The target is a bacterial protein annotated as Pathogenicity locus, or possibly one domain of it.

Target sequence: MPRAPAALPRDVAAELLRIPGIGRAMAGDLHALGIRRVADLVEADPQVLYERLCRLSGARQDPCVLYTFRCAVYFSRHTAHDPELLKWWNWKDRT

Starting nanobody, numbered sequentially along the chain: QLQLVESGGGLVQAGGSLRLSCTASGSALAMGWFRQGPGKEREFVAYISSIGGETYYADSVKGRFTISRDNAKNTLYLQMNSLKSEDTAVYYCAAITTVGNWRFNVWGKGTRVTVSS

The predicted pose of the binder on its target:
């Protein structure tokens, strides 16, 4: 049985899985976008992250990905959080 | 639809060096190298992420192999130094092209590297 492809680096996975709405699948997407730690999102633009991801994959991605990136950036910019703003689906109409 | 074509394999003496190339027909989330030695399972060698250019290596090659990419030529490289007989393998270029699935899903046909004593 062939070994699985390289897993996300353990330290990157541990950091990114702290983000609400980010599972192992989306942690890989953030990693591909150059994000290693929550702190790397503080200066990030969720729309730019989304557009880059679409370009790298060659396809338009589900808008919920953008909402999740908005939530992730908010998470990174605050030490105390509004529980409602940690729900990625509440970022459809917010920026 | 992403296509990967490896080159640069050959016969080299132990202690020697070799540089592998992989030309890609398009973009990817990450690109990397895997290898399969005689009678062994395919194993990870190294990868590089598309944005930021972060590199990761298998322990067996750290300090000896260097992965890099030339974005202008859409080409991935593997510089292999201090080669050992256990580095003998078919080397495969691979890429991750799918969102939401961190798995190398596109593969080249491979290039053979033989390290002689």

All structures here are predicted, and every verdict on binding comes from scoring their interfaces rather than from measurement.

## Trial 1: positions 27, 28 and 56

S27W+A28F+Y56T is inferior to the starting design by the score. In the binder's CDR1 loop, W27 lies against target L56 as the serine did, and F28 adds a backbone hydrogen bond to it. Binder Y56, however, covered target P9 and H31, whereas the small threonine only grazes P9. That loss may outweigh the gain, although the three substitutions cannot be separated.

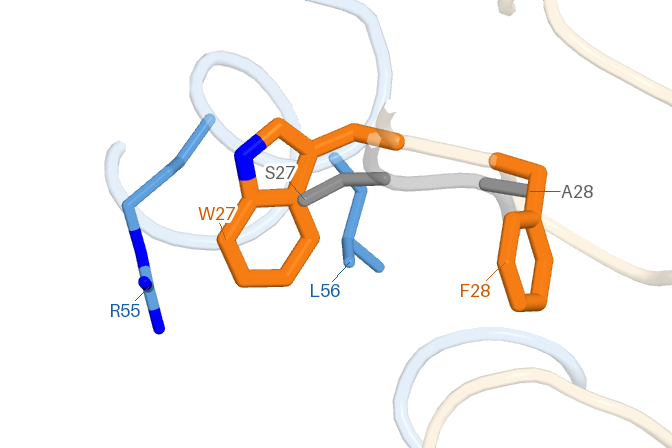
S27W+A28F beside target R55 and L56, with old side chains gray, new ones orange and target residues blue. Throughout, dashed lines are the polar contacts of just the one model drawn; the text goes by what most predictions agree on, which may be fewer bonds.

## Trial 2: positions 99 and 102

V99N+W102T is predicted to impair binding severely. In the parent sequence, these CDR3 residues reach much of the site: V99 touches target L53 and Q61, while W102 contacts target A7, L8, G28 and H31 and hydrogen-bonds to the A6 backbone. The variant cannot be placed reliably, plausibly because small polar side chains cannot replace that nonpolar surface.

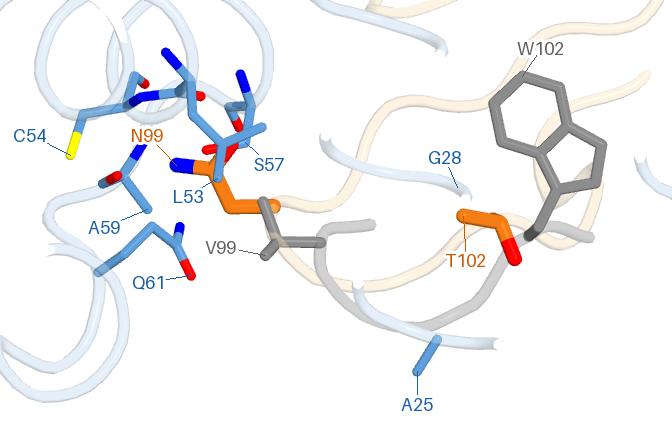
V99N+W102T laid onto the parent's pose, near target G28, L53 and Q61.

## Trial 3: position 56

Y56L alone is far inferior by the score. At this position on the edge of CDR2, leucine trades the ring's contacts with target P9 and H31 for one with A7. The binder shifts, and its W102 loses the hydrogen bond to target A6. The tyrosine seems to steady the pose in the starting design, which remains the parent sequence.

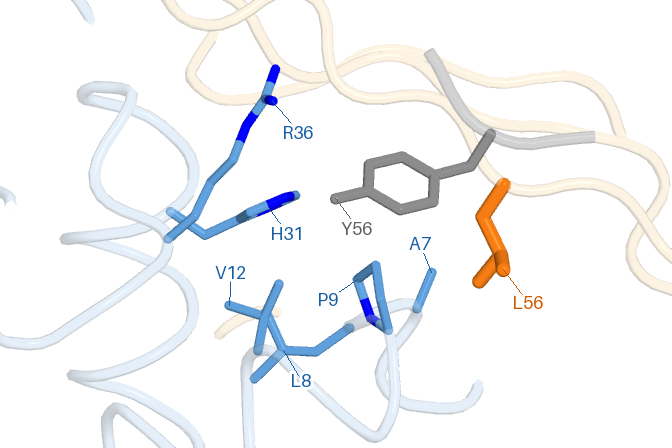
Y56L near target A7, P9 and H31.

## Trial 4: positions 29, 51 and 100

L29Y+I51H+G100R brings a large predicted impairment of binding. Binder L29 nestled among A32, L56 and S57 of the target's helices, and binder I51 lay along target A32 to G34. The backbone of binder G100 hydrogen-bonded to target D29. No dependable pose emerges for the variant, so crowding by the larger, more polar side chains is only a possibility.

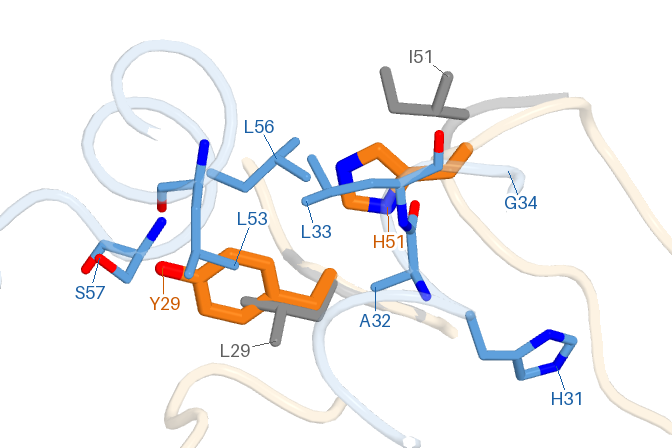
L29Y+I51H superimposed on the parent's pose, near target A32, L33 and L56.

## Trial 5: positions 49, 54 and 56

S49L+E54Y+Y56L is predicted to improve binding and becomes the parent sequence. Binder L49 rests on target H31 and A32, which serine scarcely reached. Binder Y54 gives up the salt bridge to target R36 but spreads across P9, H31 and R36, while binder L56 meets target A7 and P9. The new neighbours may cover the surface that Y56 vacates, which would explain why a substitution that is costly alone is accommodated here.

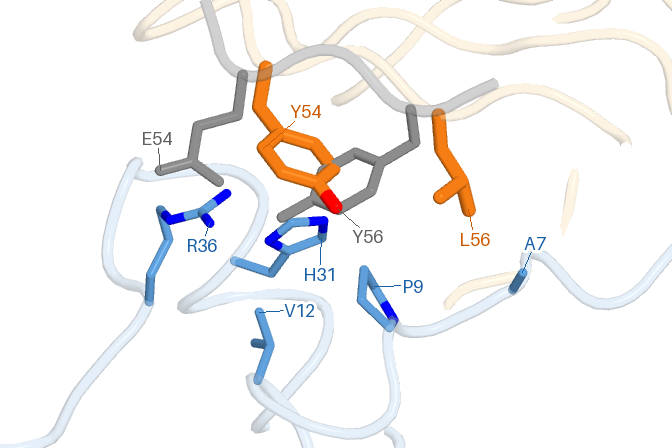
E54Y+Y56L beside target A7, P9, H31 and R36.

## Trial 6: positions 29, 49 and 54

By the score, L29Y+L49T+Y54N is far inferior to the new parent sequence. It puts a bulky ring where binder L29 fitted among target A32, L53, L56 and S57, and shrinks two side chains that covered target H31. The model finds no trustworthy pose. L29Y also appeared in trial 4, which makes it a suspect without isolating it.

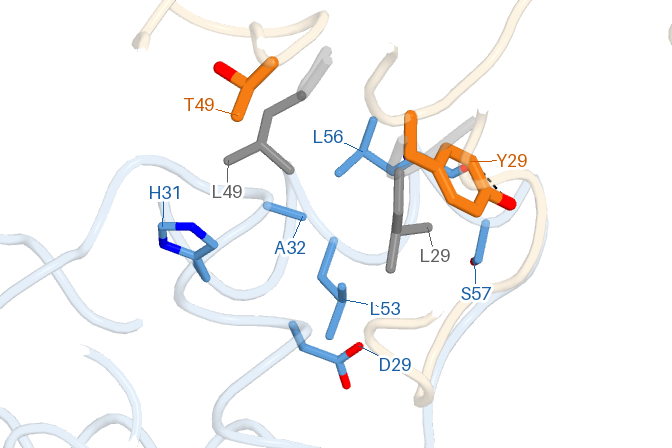
L29Y+L49T near target H31, A32, L53 and L56.

## Trial 7: positions 54 and 103

Y54E+R103Q is superior by the score, and both substitutions are carried forward. Binder E54 restores the salt bridge with target R36 while still touching H31. Binder Q103 keeps the arginine's contacts with A4 and P5 in the target's N-terminal loop and adds R3. Both changes make the binder less positive near target arginines, which may help, but neither can be credited alone.

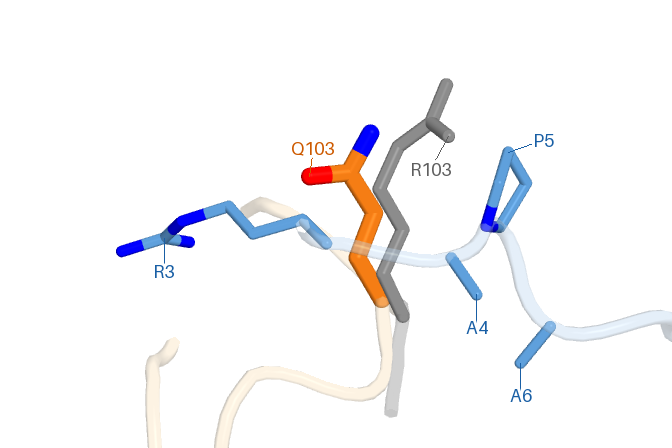
R103Q alongside target R3, A4, P5 and A6.

## Trial 8: positions 29 and 104

With L29F+F104W, predicted binding is greatly impaired. Binder F29 touches the same residues as leucine, but neighbouring S27 and A28 lose their hold on target L56. Binder W104 exchanges a backbone hydrogen bond with target A4 for a bond to the A6 backbone. Either larger side chain may gain its place by displacing nearby contacts.

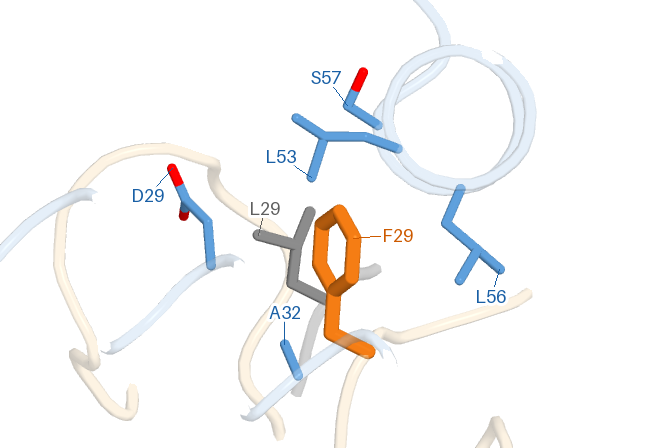
L29F among target A32, L53, L56 and S57.

## Trial 9: positions 29, 100 and 104

L29F+G100T+F104M is markedly inferior by the score. It enlarges binder L29 against the helices, adds a branched side chain beside target D29, and removes the ring that lay on target A6. Without a reliable pose, contacts cannot assign the blame, though L29F again accompanies a large loss.

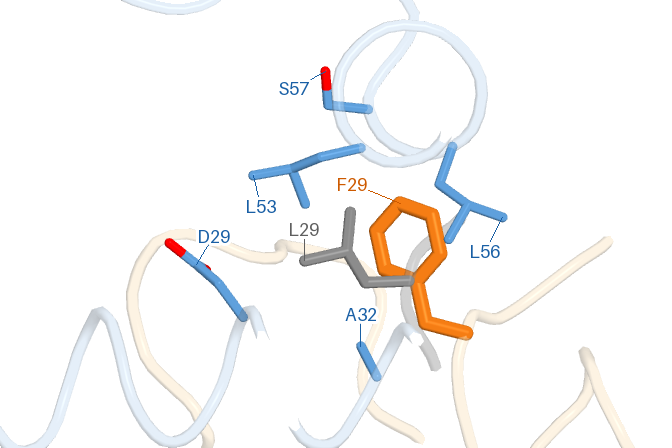
L29F with target D29, A32, L53 and L56.

## Trial 10: position 102

The single substitution W102Y is predicted to impair binding sharply. The tryptophan spanned the target's N-terminal loop and a helix, touching A6, L8, G28 and A32 and hydrogen-bonding to the backbones of A6 and A7. Tyrosine retains only the contact with target G28. An aromatic ring is apparently not enough: the size and NH group of the indole probably both matter.

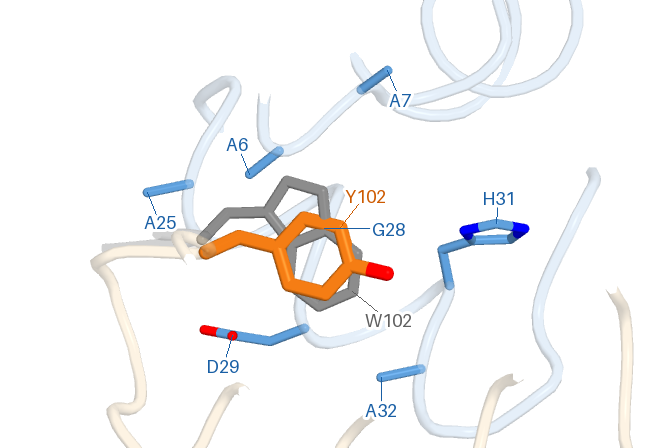
W102Y near target A6, A7, G28 and A32.

## Trial 11: positions 29, 49 and 100

L29I+L49F+G100N proves far inferior by the score. In the parent sequence, both leucines meet target A32 and the glycine backbone bonds to target D29; the variant has no credible placement. Isoleucine branches nearer the backbone than leucine, and the other substitutions add bulk, so any of them could spoil a close fit.

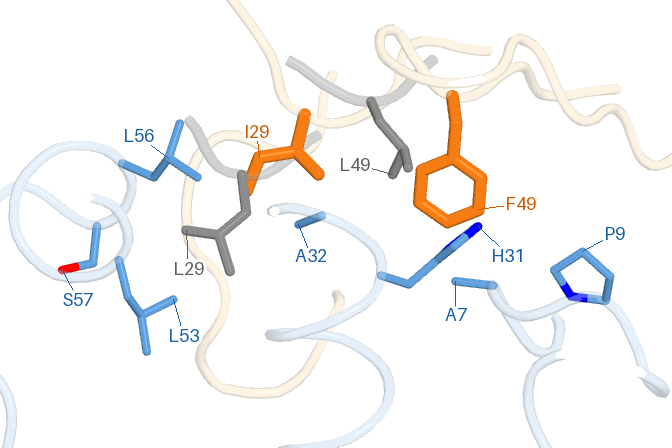
L29I+L49F near target H31, A32, L53 and L56.

## Trial 12: position 101

N101T is predicted to improve binding and joins the parent sequence. Old and new side chains alike only brush target R3 and A25, so the contacts do not explain the result. Threonine might favor a suitable CDR3 conformation, but that is conjecture.

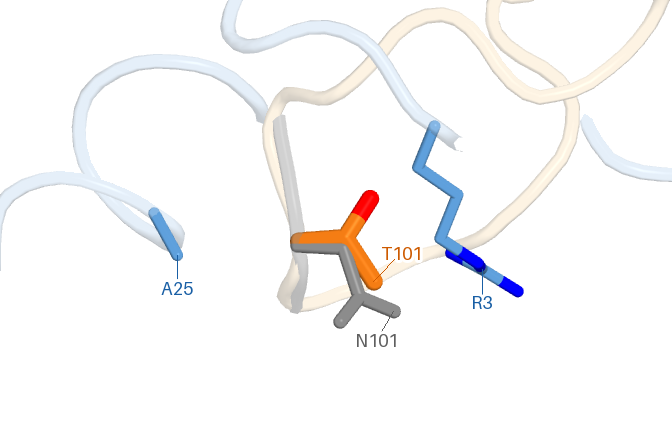
N101T near target R3 and A25.

## Trial 13: positions 49 and 54

L49T+E54T is about level with the parent sequence by the score and is not retained. Binder T49 still contacts target H31 and A32, while binder T54 exchanges the salt bridge to target R36 for contact with H31. Binder Y47 and I51 gain hydrogen bonds to target H31 and A32, respectively. These may offset the salt bridge, which appears dispensable here.

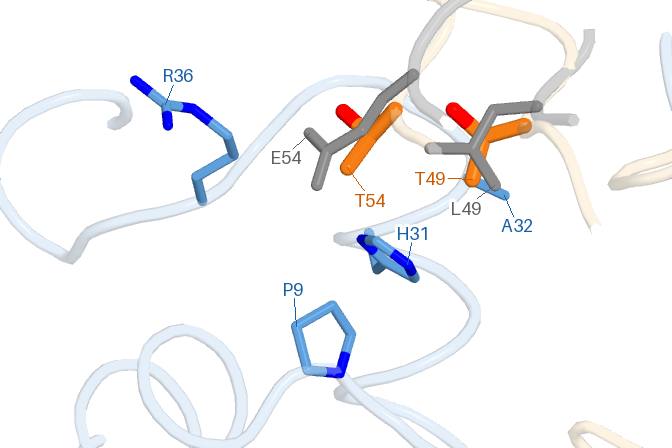
L49T+E54T beside target H31, A32 and R36.

## Trial 14: positions 49, 51 and 54

For L49E+I51W+E54Y, the prediction is impaired binding. Binder W51 keeps the isoleucine's contacts with target L33, R52 and L56 and adds a backbone bond to A32. Binder Y54 touches target R36 without a salt bridge, and binder E49 brings a charge against target H31 and A32. Since Y54 was accommodated in trial 5, the cost may lie more in partly burying that charge or fitting the tryptophan.

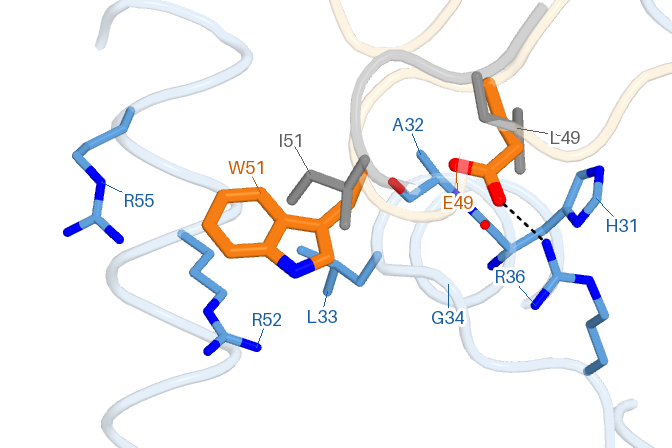
L49E+I51W near target H31, A32, L33 and R52.

## Trial 15: positions 49 and 56

L49D+L56W is inferior by a wide margin in the score. The short, charged binder D49 hardly reaches target H31 and A32, where leucine sat snugly. Binder W56 contacts target P9 and H31 in place of A7 and P9, and binder A28 and I51 lose contacts with target L56. Together with trial 14, this suggests that acids suit position 49 poorly, though neither is tested alone.

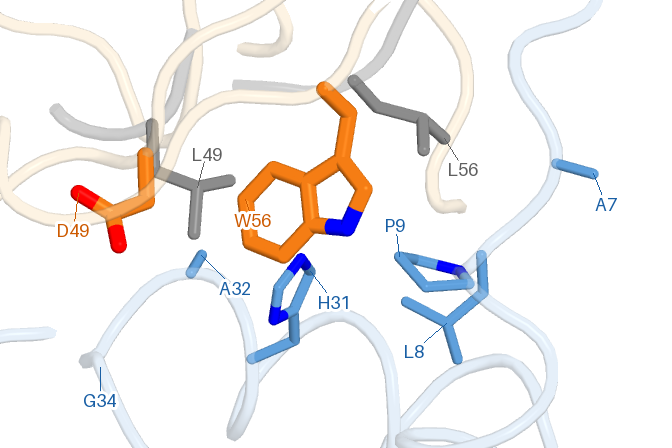
L49D+L56W near target A7, P9, H31 and A32.

## Trial 16: position 100

G100S is predicted to impair binding. The serine keeps the backbone hydrogen bond to target D29 and adds another through its hydroxyl, so the contacts alone do not account for the loss. Glycine may allow a backbone shape or close approach that serine strains. An extra hydrogen bond need not be a net gain.

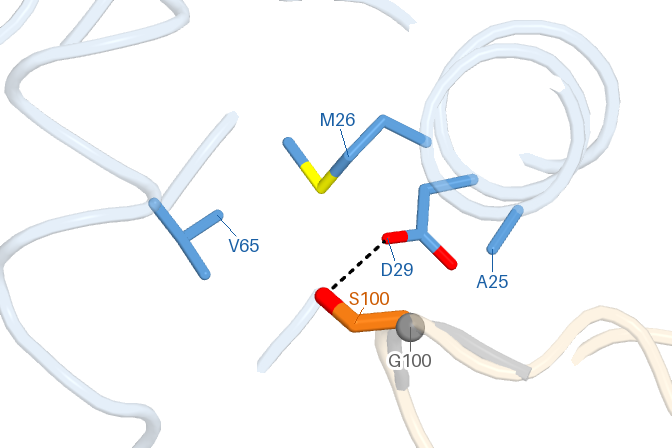
G100S beside target A25, M26, D29 and V65.

## Trial 17: positions 28 and 99

A28W+V99Q is far inferior by the score. Binder A28 bonded to target L56 through its backbone, and binder V99 lay against target L53 and Q61. The variant yields no reliable complex. As in trial 2, a polar amide replaces the valine, hinting that this patch prefers a compact nonpolar residue, although the bulky tryptophan could also be responsible.

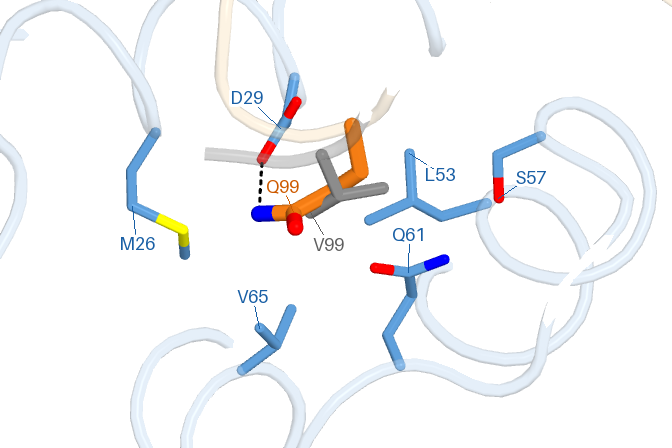
V99Q near target L53, S57 and Q61.

## The resulting design

The best design carries S49L+Y56L+N101T+R103Q. It is far superior to the start by the score, and its interface is predicted with confidence.

Final sequence: QLQLVESGGGLVQAGGSLRLSCTASGSALAMGWFRQGPGKEREFVAYILSIGGETLYADSVKGRFTISRDNAKNTLYLQMNSLKSEDTAVYYCAAITTVGTWQFNVWGKGTRVTVSS

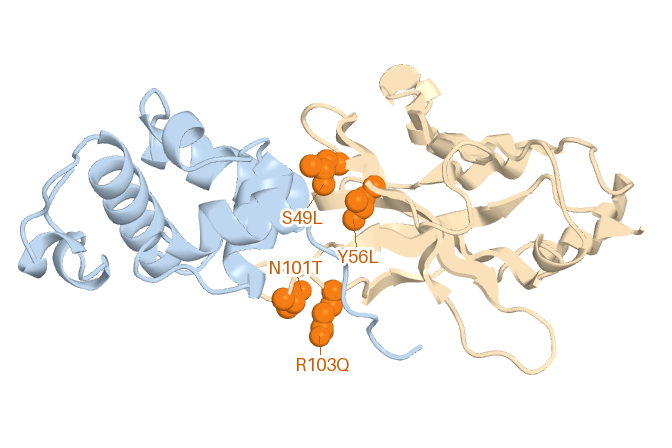
The final complex, with the target pale blue, the binder pale orange and side chains that differ from the start as orange spheres.

## What the target asks of a binder

The predictions favor a binder that holds the target's helices and N-terminal loop together. Single substitutions give the clearest support for tryptophan at binder position 102, bridging the two, for glycine at 100 beside target D29, and for threonine over asparagine at 101. Binder Q103, F104 and W107 extend the interface along the N-terminal loop.

Against the helices, the favored designs use moderately sized aliphatic residues, namely binder L29, L49, I51 and V99, though this evidence comes from combined substitutions. Binder E54 pairs with target R36, but threonines at both 49 and 54 do about as well. Leucine at binder position 56 appears in an improved design only alongside changes nearby.

The predictions argue against shrinking W102 or giving position 100 a side chain. More tentatively, they disfavor aromatic rings at 29, acids at 49 and polar amides at 99.